# Designing a minibinder against a flavodoxin-like domain

The target was a flavodoxin-like domain-containing protein from Eubacteriales. Its binding site comprised β-strands with backbone edges available for pairing, flanked by helices and loops.

Target sequence: MLSKCFPAGKCTAAGRLGPGGDLFSIQVTDPYPSDWDECLSRANQERGENARPELVQNVENIGQYDTVFLGYPNWWYGVPMPLLTFLEENDLSGKQVYLFCSHGTGGLAQSVDLITEAAPDAVISDNIFDCYEEEASSSREEIISWVEEILSDE

Starting binder, 68 residues: MKILTIFVNVPGPMLLFVFKDGKVYVLVKIDANKHLYKDPDGRYYLLDSDNEFREISKEEFERLLRER

Predicted complex (target, then binder):
Amino acid sequence: MLSKCFPAGKCTAAGRLGPGGDLFSIQVTDPYPSDWDECLSRANQERGENARPELVQNVENIGQYDTVFLGYPNWWYGVPMPLLTFLEENDLSGKQVYLFCSHGTGGLAQSVDLITEAAPDAVISDNIFDCYEEEASSSREEIISWVEEILSDE
Amino acid sequence: MKILTIFVNVPGPMLLFVFKDGKVYVLVKIDANKHLYKDPDGRYYLLDSDNEFREISKEEFERLLRER
């Protein structure tokens, strides 16, 4: 079938990674404007108000998952406020959490601290994947290697 | 072990990966509100309400991107 062309010791045939993982999209009930300047302005207002924007839905039966990959963009040297809503409404206690972040020149900034404060009982790994936003489409091999290394170690 | 991949659906380019059929797929968000994505090979995708990515044609992608 579709075995990837990875090193033999790290090669992931479909069965070795299991049936795959589930996906969850954190979506707000009041969508952000598509205009980037308007989006950034609302994001900054939400940060200043310490807002918790309402989510369309939360994870059903989150207790079933052992390992979580959590992806977010760095907004205003932190995280988008909906991520904090999510972390407060979806219990990640005891789960192994791996972060992946797309960012500008500010890097991770305070994002890891904010996530850790919002999910203090989650086991947040210091093995974090991050890349510049403009490099996201060219980071395919790097993120695949990162994921496969994590999954082979569990 | 059960794996969950979570991502924040907000505007702006963002790296995303998903597992499907034992493979890791890498996607780049094109429009958060219309749920449109591309992969590095130039394929077009729509995220449906069940959190499933569906490959769509270039024509459909362009139509959705232009829609109000």
């Amino acid at each position: 079938m579709l075995s990837k062309c990875f090193p033999a010791g790290k090669c992931t045939a479909a069965g070795r990674l299991g049936p795959g993982g589930d996906l969850f999209s954190i979506q707000v009930t009041d969508p952000y404007p598509s205009d980037w300047d308007e989006c950034l302005s609302r994001a900054n207002q939400e940060r200043g108000e310490n807002a918790r924007p309402e989510l369309v839905q939360n994870v059903e039966n989150i207790g079933q998952y052992d390992t979580v990959f959590l992806g977010y963009p760095n907004w205003w040297y932190g995280v988008p406020m909906p991520l904090l809503t999510f972390l407060e409404e979806n219990d990640l206690s005891g789960k192994q959490v791996y972060l992946f972040c797309s960012h500008g020149t500010g890097g991770l900034a305070q994002s890891v601290d904010l996530i850790t404060e919002a999910a203090p009982d989650a086991v947040i790994s210091d093995n974090i994947f991050d890349c510049y936003e403009e490099e996201a489409s060219s980071s395919r091999e790097e993120i695949i290697s990162w994921v496969e290394e994590i999954l082979s170690d569990e | 072990m059960k794996i969950l991949t979570i991502f924040v659906n907000v505007p702006g380019p963002m790296l995303l990966f998903v597992f499907k059929d034992g493979k890791v797929y890498v996607l780049v968000k094109i429009d958060a509100n219309k749920h449109l994505y591309k992969d590095p090979d130039g394929r077009y995708y729509l995220l449906d309400s069940d959190n499933e990515f569906r490959e769509i044609s270039k024509e459909e992608f362009e139509r959705l991107l232009r829609e109000r």

Every structure and binding outcome here was predicted by computation, and none was measured.

The binder's first strand lay between two target segments, pairing with Asp22 to Ile26 on one side and Asp66 to Gly71 on the other. Its second and third strands met the target helix bearing Arg140, Ile143 and Val147. Each candidate was made by editing the parent sequence, meaning the best binder so far.

## The paired strand and its neighbours

The first candidate changed threonine 5 to valine and phenylalanine 17 to isoleucine. Binder Thr5 had touched target Leu23, Phe69 and Phe100, while binder Phe17 met target Phe69, Phe100 and the helix. In this variant, the predicted hold on the target was stronger, and both edits entered the parent sequence. Val5 kept threonine's contacts, and Ile17 gave up target Phe69. Removing a hydroxyl from nonpolar surroundings may have helped, though neither edit was tested alone.

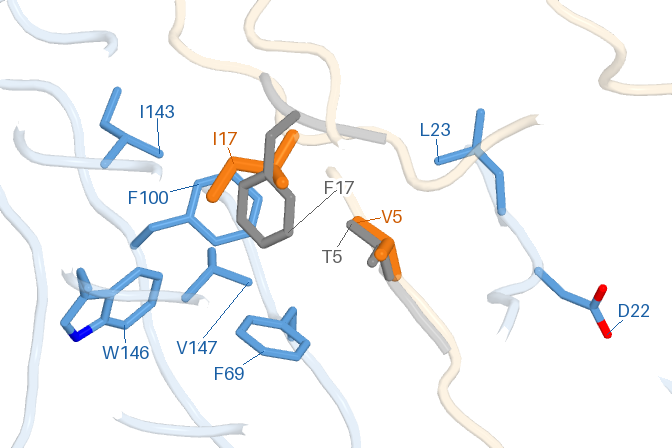
Threonine 5 to valine and phenylalanine 17 to isoleucine near target Leu23, Phe69 and Phe100, with old side chains gray, new ones orange and target residues blue. In every panel, a dashed line is a polar contact in that particular model; only those that persist from model to model count as bonds in the text.

Next came lysine 2 to tyrosine and asparagine 9 to tyrosine. Binder Lys2 had hydrogen-bonded to target Gln64, and binder Asn9 rested against target Gln27. Compared with the parent sequence, these edits produced far looser predicted binding. Tyr2 lost that bond and its backbone pairing with target Thr67, whereas Tyr9 kept asparagine's contacts. Either ring may have fitted poorly.

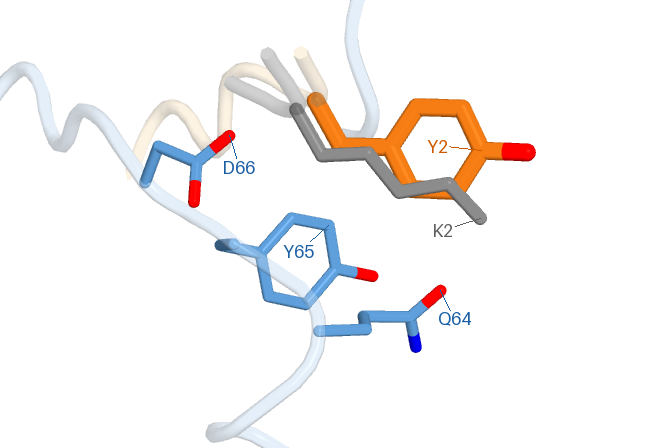
Lysine 2 to tyrosine, beside target Gln64, Tyr65 and Asp66.

Another candidate combined methionine 1 to leucine, isoleucine 3 to alanine, leucine 4 to tryptophan and isoleucine 17 to leucine. The old residues had touched target Glu154, Phe69, Val59 and Trp146, respectively. Once edited, the binder was expected to grip about as tightly as the parent sequence, which was retained. Trp4 reached target Phe24, Asn61 and Ile62, but binder Lys2 lost target Gln64, so gains and losses may have cancelled.

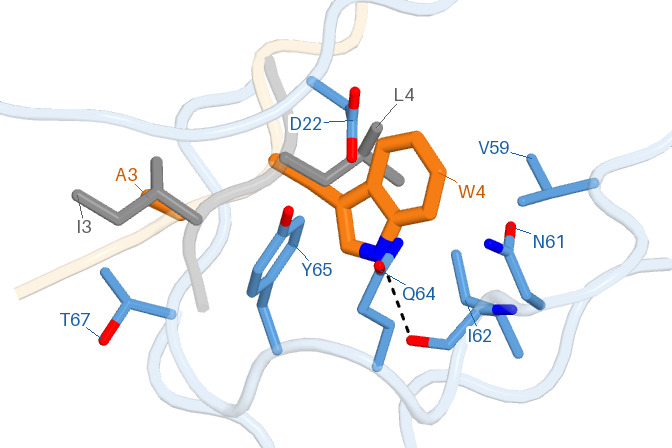
Leucine 4 to tryptophan and isoleucine 3 to alanine, near target Val59, Ile62 and Tyr65.

Asparagine 9 to histidine was tried with proline 13 to isoleucine, valine 18 to phenylalanine and phenylalanine 19 to methionine. The first three had touched target Gln27, Glu133 and Leu23, respectively, and binder Phe19 lay against target Gly21, Phe69 and Val147. This variant's modelled hold was weaker. The first three positions kept their partners, while Met19 lost target Val147 and leaned toward the loop at target Pro19. The aromatic ring may have bridged loop and helix better, but its effect was not isolated.

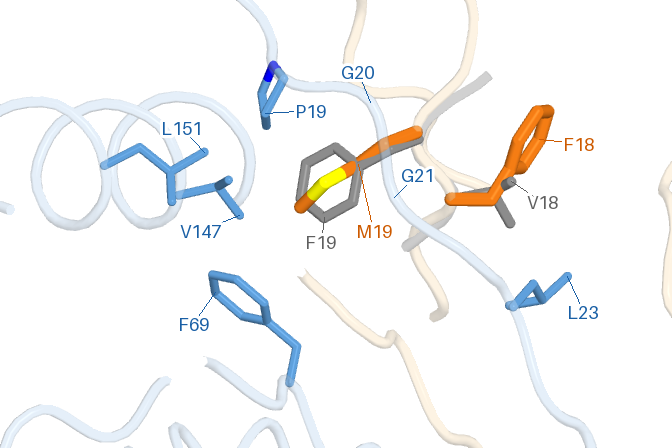
Phenylalanine 19 to methionine and valine 18 to phenylalanine, near target Leu23, Phe69 and Val147.

## The loop and the amino-terminal end

The next edits were proline 11 to leucine, leucine 16 to phenylalanine, valine 26 to isoleucine and phenylalanine 53 to isoleucine. Binder Pro11, in a loop, had nestled among target Tyr32, Trp36, Cys39 and Trp75. Binder Val26 met the helix, and the other two had little or no contact. Together, the edits produced much looser computed binding than the parent sequence. Leu11 lost target Tyr32 and Trp75, suggesting that proline's compact, rigid ring suited this aromatic pocket, though the other edits may have contributed.

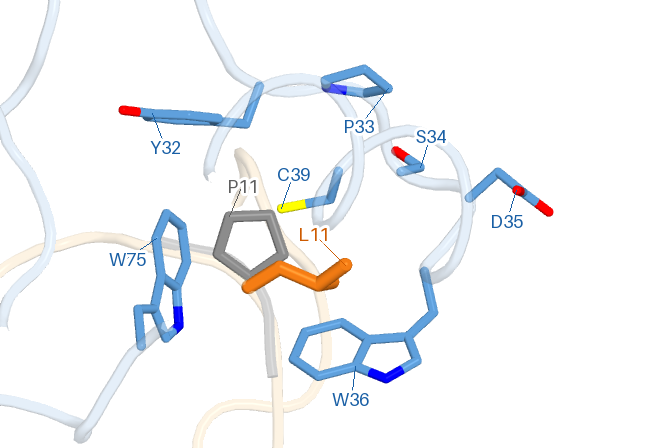
Proline 11 to leucine, among target Tyr32, Trp36, Cys39 and Trp75.

Leucine 4 to phenylalanine was paired with valine 24 to isoleucine. Binder Leu4 had touched target Asp22, Leu23, Val59 and Tyr65, while binder Val24 only grazed target Ile144 and Val147. With both edits made, the predicted grip roughly matched that of the parent sequence, and neither was kept. Phe4 added target Phe24 and Ile62, and Ile24 settled against the helix, but binder Val5 lost target Phe69. Extra contact did not guarantee a better prediction.

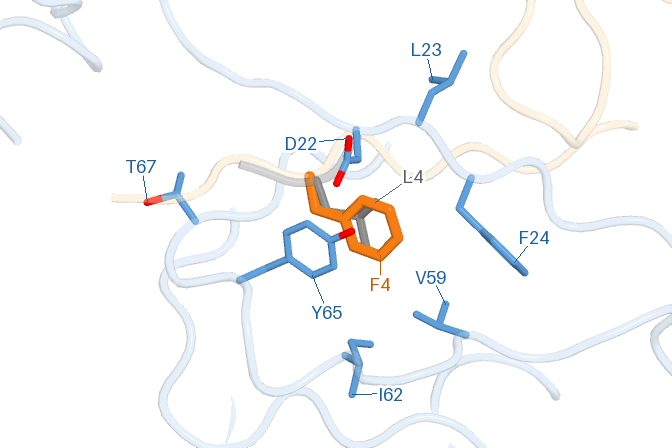
Leucine 4 to phenylalanine, beside target Phe24, Val59, Ile62 and Tyr65.

At the amino terminus came methionine 1 to serine and lysine 2 to glutamate. The methionine had touched target Thr67 and Glu154, and the lysine target Gln64 and Tyr65. The variant's predicted hold was essentially unchanged, so the parent sequence stayed. Ser1 made little contact, and Glu2 lost target Gln64 but still paired with the backbone of target Asp66 and Thr67. Neither original side chain seemed essential.

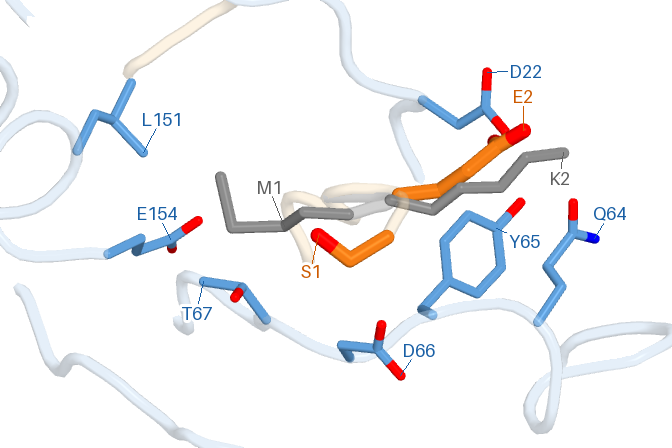
Lysine 2 to glutamate and methionine 1 to serine, near target Gln64, Asp66 and Glu154.

## Between the sheet and the helix

One candidate carried lysine 2 to arginine, leucine 15 to alanine, isoleucine 17 to tyrosine and asparagine 51 to alanine. Binder Leu15 and Ile17 had both pressed against target Phe100 and Ile143. The lysine had bonded to target Gln64, and the asparagine skimmed target Ser25. Against the parent sequence, the edits produced far looser predicted binding. Arg2 gained a salt bridge to target Asp22, but the binder shifted, and Ala15 and Tyr17 both left target Phe100. Shrinking one hydrophobic side chain while making its neighbour larger and more polar probably disrupted the fit.

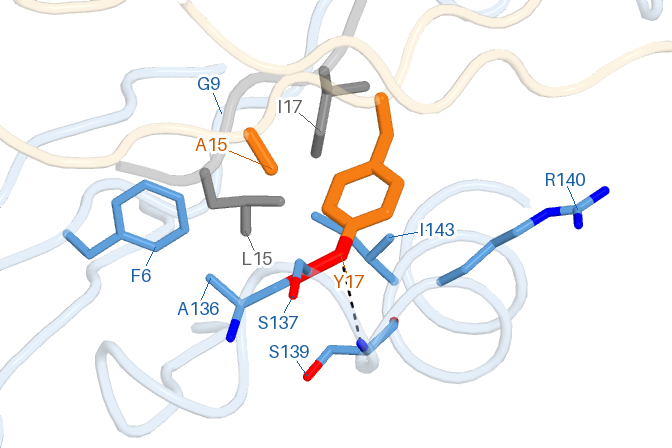
Isoleucine 17 to tyrosine and leucine 15 to alanine, near target Phe6, Ser137, Arg140 and Ile143.

Leucine 4 to methionine came with valine 5 to arginine, valine 8 to threonine and proline 40 to serine. The old residues had touched target Val59, Phe69, Leu83 and Arg140, respectively. Once edited, the binder was expected to grip far more loosely than the parent sequence. It moved on the target, with Arg5 losing target Phe69 and Phe100, and Thr8 losing target Leu83. New hydrogen bonds, including one from Ser40 to target Arg140, apparently could not offset placing charged or polar groups at nonpolar sites.

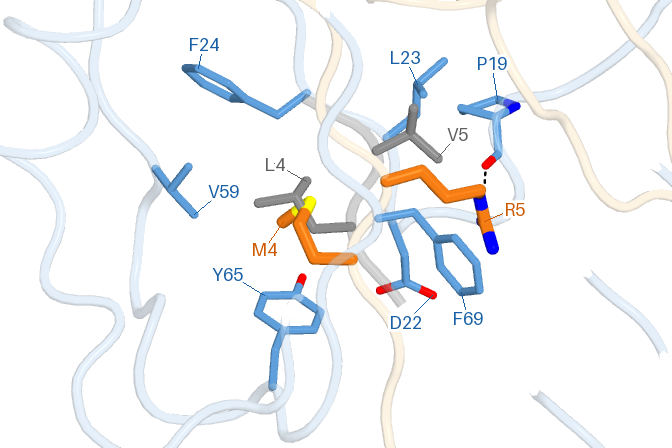
Leucine 4 to methionine and valine 5 to arginine, near target Leu23, Tyr65 and Phe69.

Valine 5 to tryptophan was combined with glycine 22 to phenylalanine. The valine had sat among target Leu23, Phe69 and Phe100, and the glycine had no lasting contact. This variant's computed hold was much weaker. Trp5 reached target Gly21 and Val147, and binder Phe22 found target Phe6, but binder residues 5 and 15 both lost target Phe100. Tryptophan was plausibly too bulky for this space.

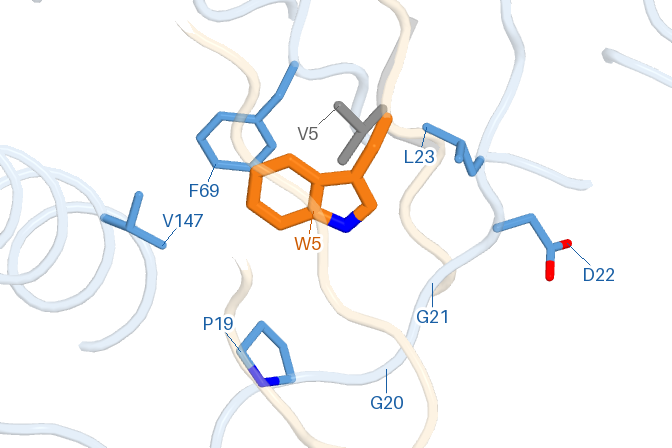
Valine 5 to tryptophan, among target Gly21, Leu23, Phe69 and Val147.

Lysine 2 to asparagine and isoleucine 3 to leucine followed. The lysine had bonded to target Gln64, and the isoleucine touched target Pro19 and Phe69. The pair produced predicted binding comparable to that of the parent sequence and was not carried forward. Asn2 bonded to the backbone of target Gln64, and Leu3 kept target Phe69. Strand pairing survived, which may explain the tolerance.

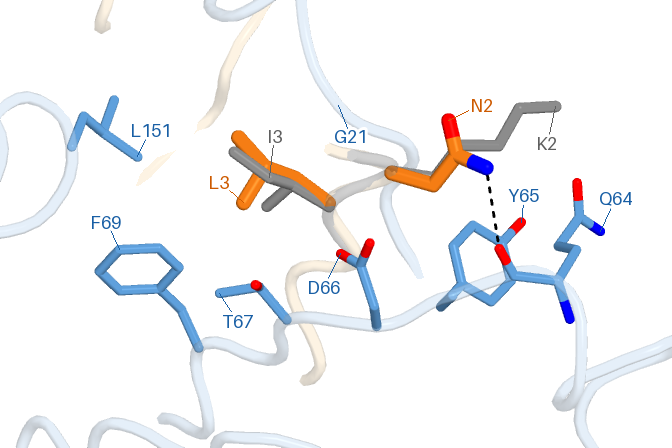
Isoleucine 3 to leucine and lysine 2 to asparagine, near target Gln64, Thr67 and Phe69.

## Along the first strand and around the rim

Another candidate joined leucine 4 to isoleucine, valine 5 to glycine, proline 13 to alanine and aspartate 41 to glutamate. Binder Leu4 and Val5 had both touched target Leu23, the proline met target Glu133, and the aspartate formed a salt bridge with target Arg140. With these edits made, the predicted grip was far looser than that of the parent sequence. The binder shifted, Gly5 kept only backbone bonds, and Glu41 lost the salt bridge. Glycine probably left a cavity and a more flexible strand, though the lost bridge may also have mattered.

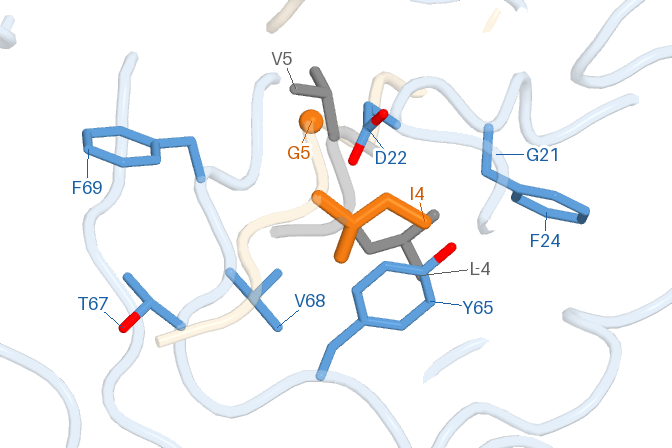
Leucine 4 to isoleucine and valine 5 to glycine, near target Asp22, Phe24 and Phe69.

Methionine 1 to asparagine accompanied leucine 4 to asparagine, valine 5 to lysine and valine 8 to isoleucine. The old residues had touched target Glu154, Val59, Phe100 and Pro80, respectively. In this variant, the modelled hold was far weaker. The binder slid, and Ile8 took over target Ile26, Val68, Leu70 and Phe86, normally partners of binder Ile6. The strand had apparently slipped by two residues, perhaps moving Asn4 and Lys5 out of nonpolar surroundings.

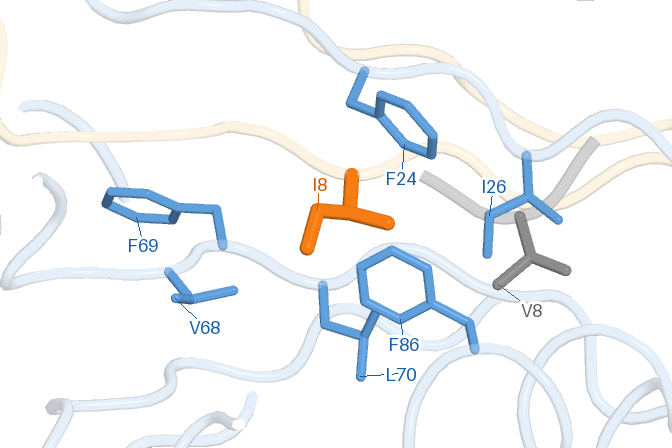
Valine 8 to isoleucine near target Ile26, Leu70 and Phe86, with the old binder laid onto the new pose.

Asparagine 9 to histidine was next paired with glycine 22 to glutamate. The asparagine had bonded to the backbone of target Ile26 and touched target Gln27, while the glycine had no regular partner. The edits produced looser predicted binding than the parent sequence. His9 kept the same contacts, and Glu22 merely brushed the loop around target Leu17, so the contacts did not explain the decline.

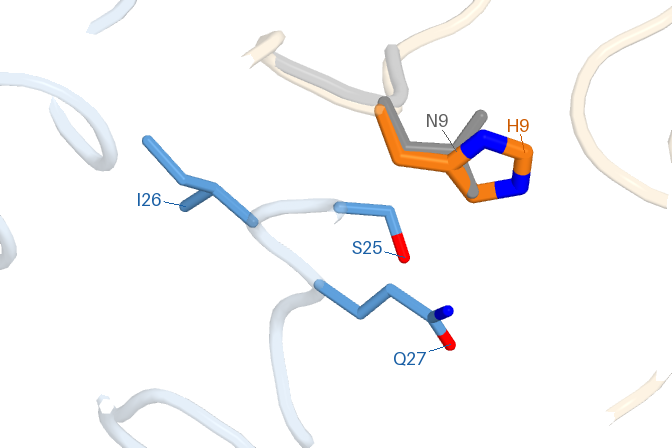
Asparagine 9 to histidine, beside target Ser25, Ile26 and Gln27.

Leucine 4 to proline came with phenylalanine 19 to leucine, valine 26 to isoleucine and asparagine 33 to tyrosine. The leucine had paired with target Thr67 and Phe69, the phenylalanine and valine met the helix, and the asparagine bonded to target Tyr32. Once edited, the binder was expected to grip about as tightly as the parent sequence, which again stayed. Pro4, lacking an amide hydrogen, lost the bond to target Thr67, and Leu19 kept only target Phe69. New contacts from Ile26 to target Ile144 and from Tyr33 to target Pro31 may have compensated.

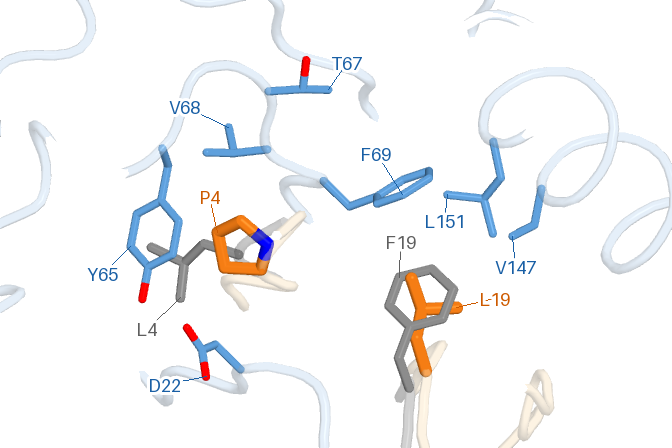
Leucine 4 to proline and phenylalanine 19 to leucine, near target Thr67, Phe69 and Val147.

Methionine 1 to glutamine was combined with leucine 4 to phenylalanine, leucine 16 to isoleucine and valine 24 to isoleucine. Binder Met1 had touched target Thr67 and Glu154, and binder Leu4 target Val59 and Tyr65, while the other two made only glancing contact. This variant's predicted hold was stronger, and it became the parent sequence. Phe4 again reached target Phe24 and Ile62, and Ile24 met target Ile144 and Val147. Because that pair alone had made little difference, the gain presumably needed Gln1, Ile16 or both, although their faint contacts did not show why.

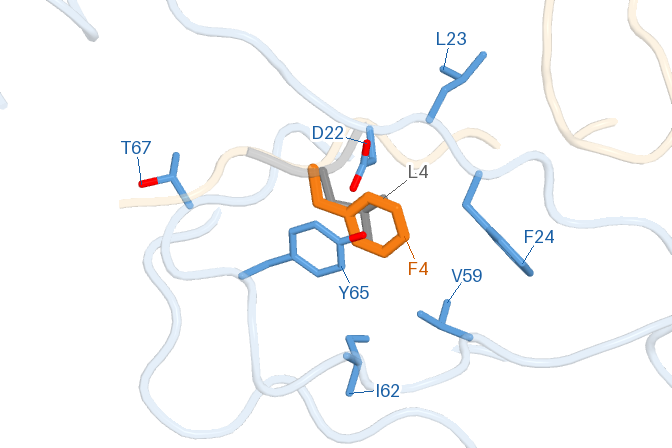
Leucine 4 to phenylalanine, among target Phe24, Val59, Ile62 and Tyr65.

## The interface as a whole

That candidate was the best overall, with a confidently modelled interface and far better predicted binding than the start. It carried Val5 and Ile17 from the first candidate, plus Gln1, Phe4, Ile16 and Ile24.

Final binder: QKIFVIFVNVPGPMLIIVFKDGKIYVLVKIDANKHLYKDPDGRYYLLDSDNEFREISKEEFERLLRER

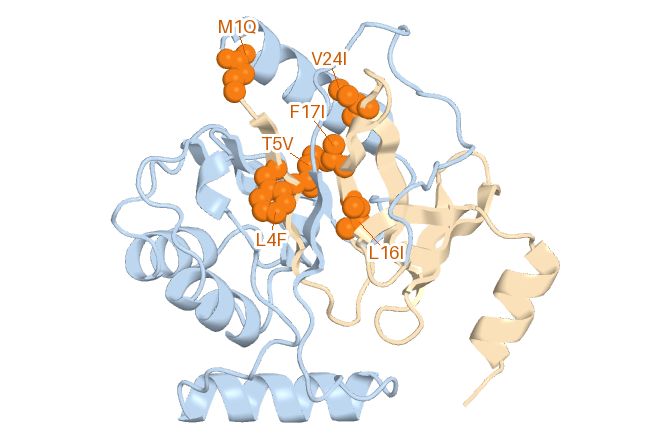
The final complex, with the target pale blue, the binder pale orange and side chains that differ from the start as orange spheres.

The predictions favored a binder strand, residues 2 to 9, paired with the target backbone along both edges and hydrophobic through its middle. Binder position 5 appeared to want a compact nonpolar side chain such as valine, since candidates with arginine, lysine, glycine or tryptophan there all fared far worse, always alongside other edits. Binder positions 1 to 4 were more forgiving, and position 4 had room for an aromatic ring. Binder Ile6, Phe7 and Val10 made extensive contacts but were never varied.

Elsewhere on the binder, the predictions favored Pro11 in the aromatic pocket, hydrophobic side chains at 15, 17, 19, 24 and 26 against the helix, and Asp41 opposite target Arg140. They also favored keeping binder Asn9, as every candidate replacing it declined, for no evident reason. Above all, they argued against putting charge, cavities or excess bulk into the hydrophobic centre, even in exchange for new polar contacts elsewhere.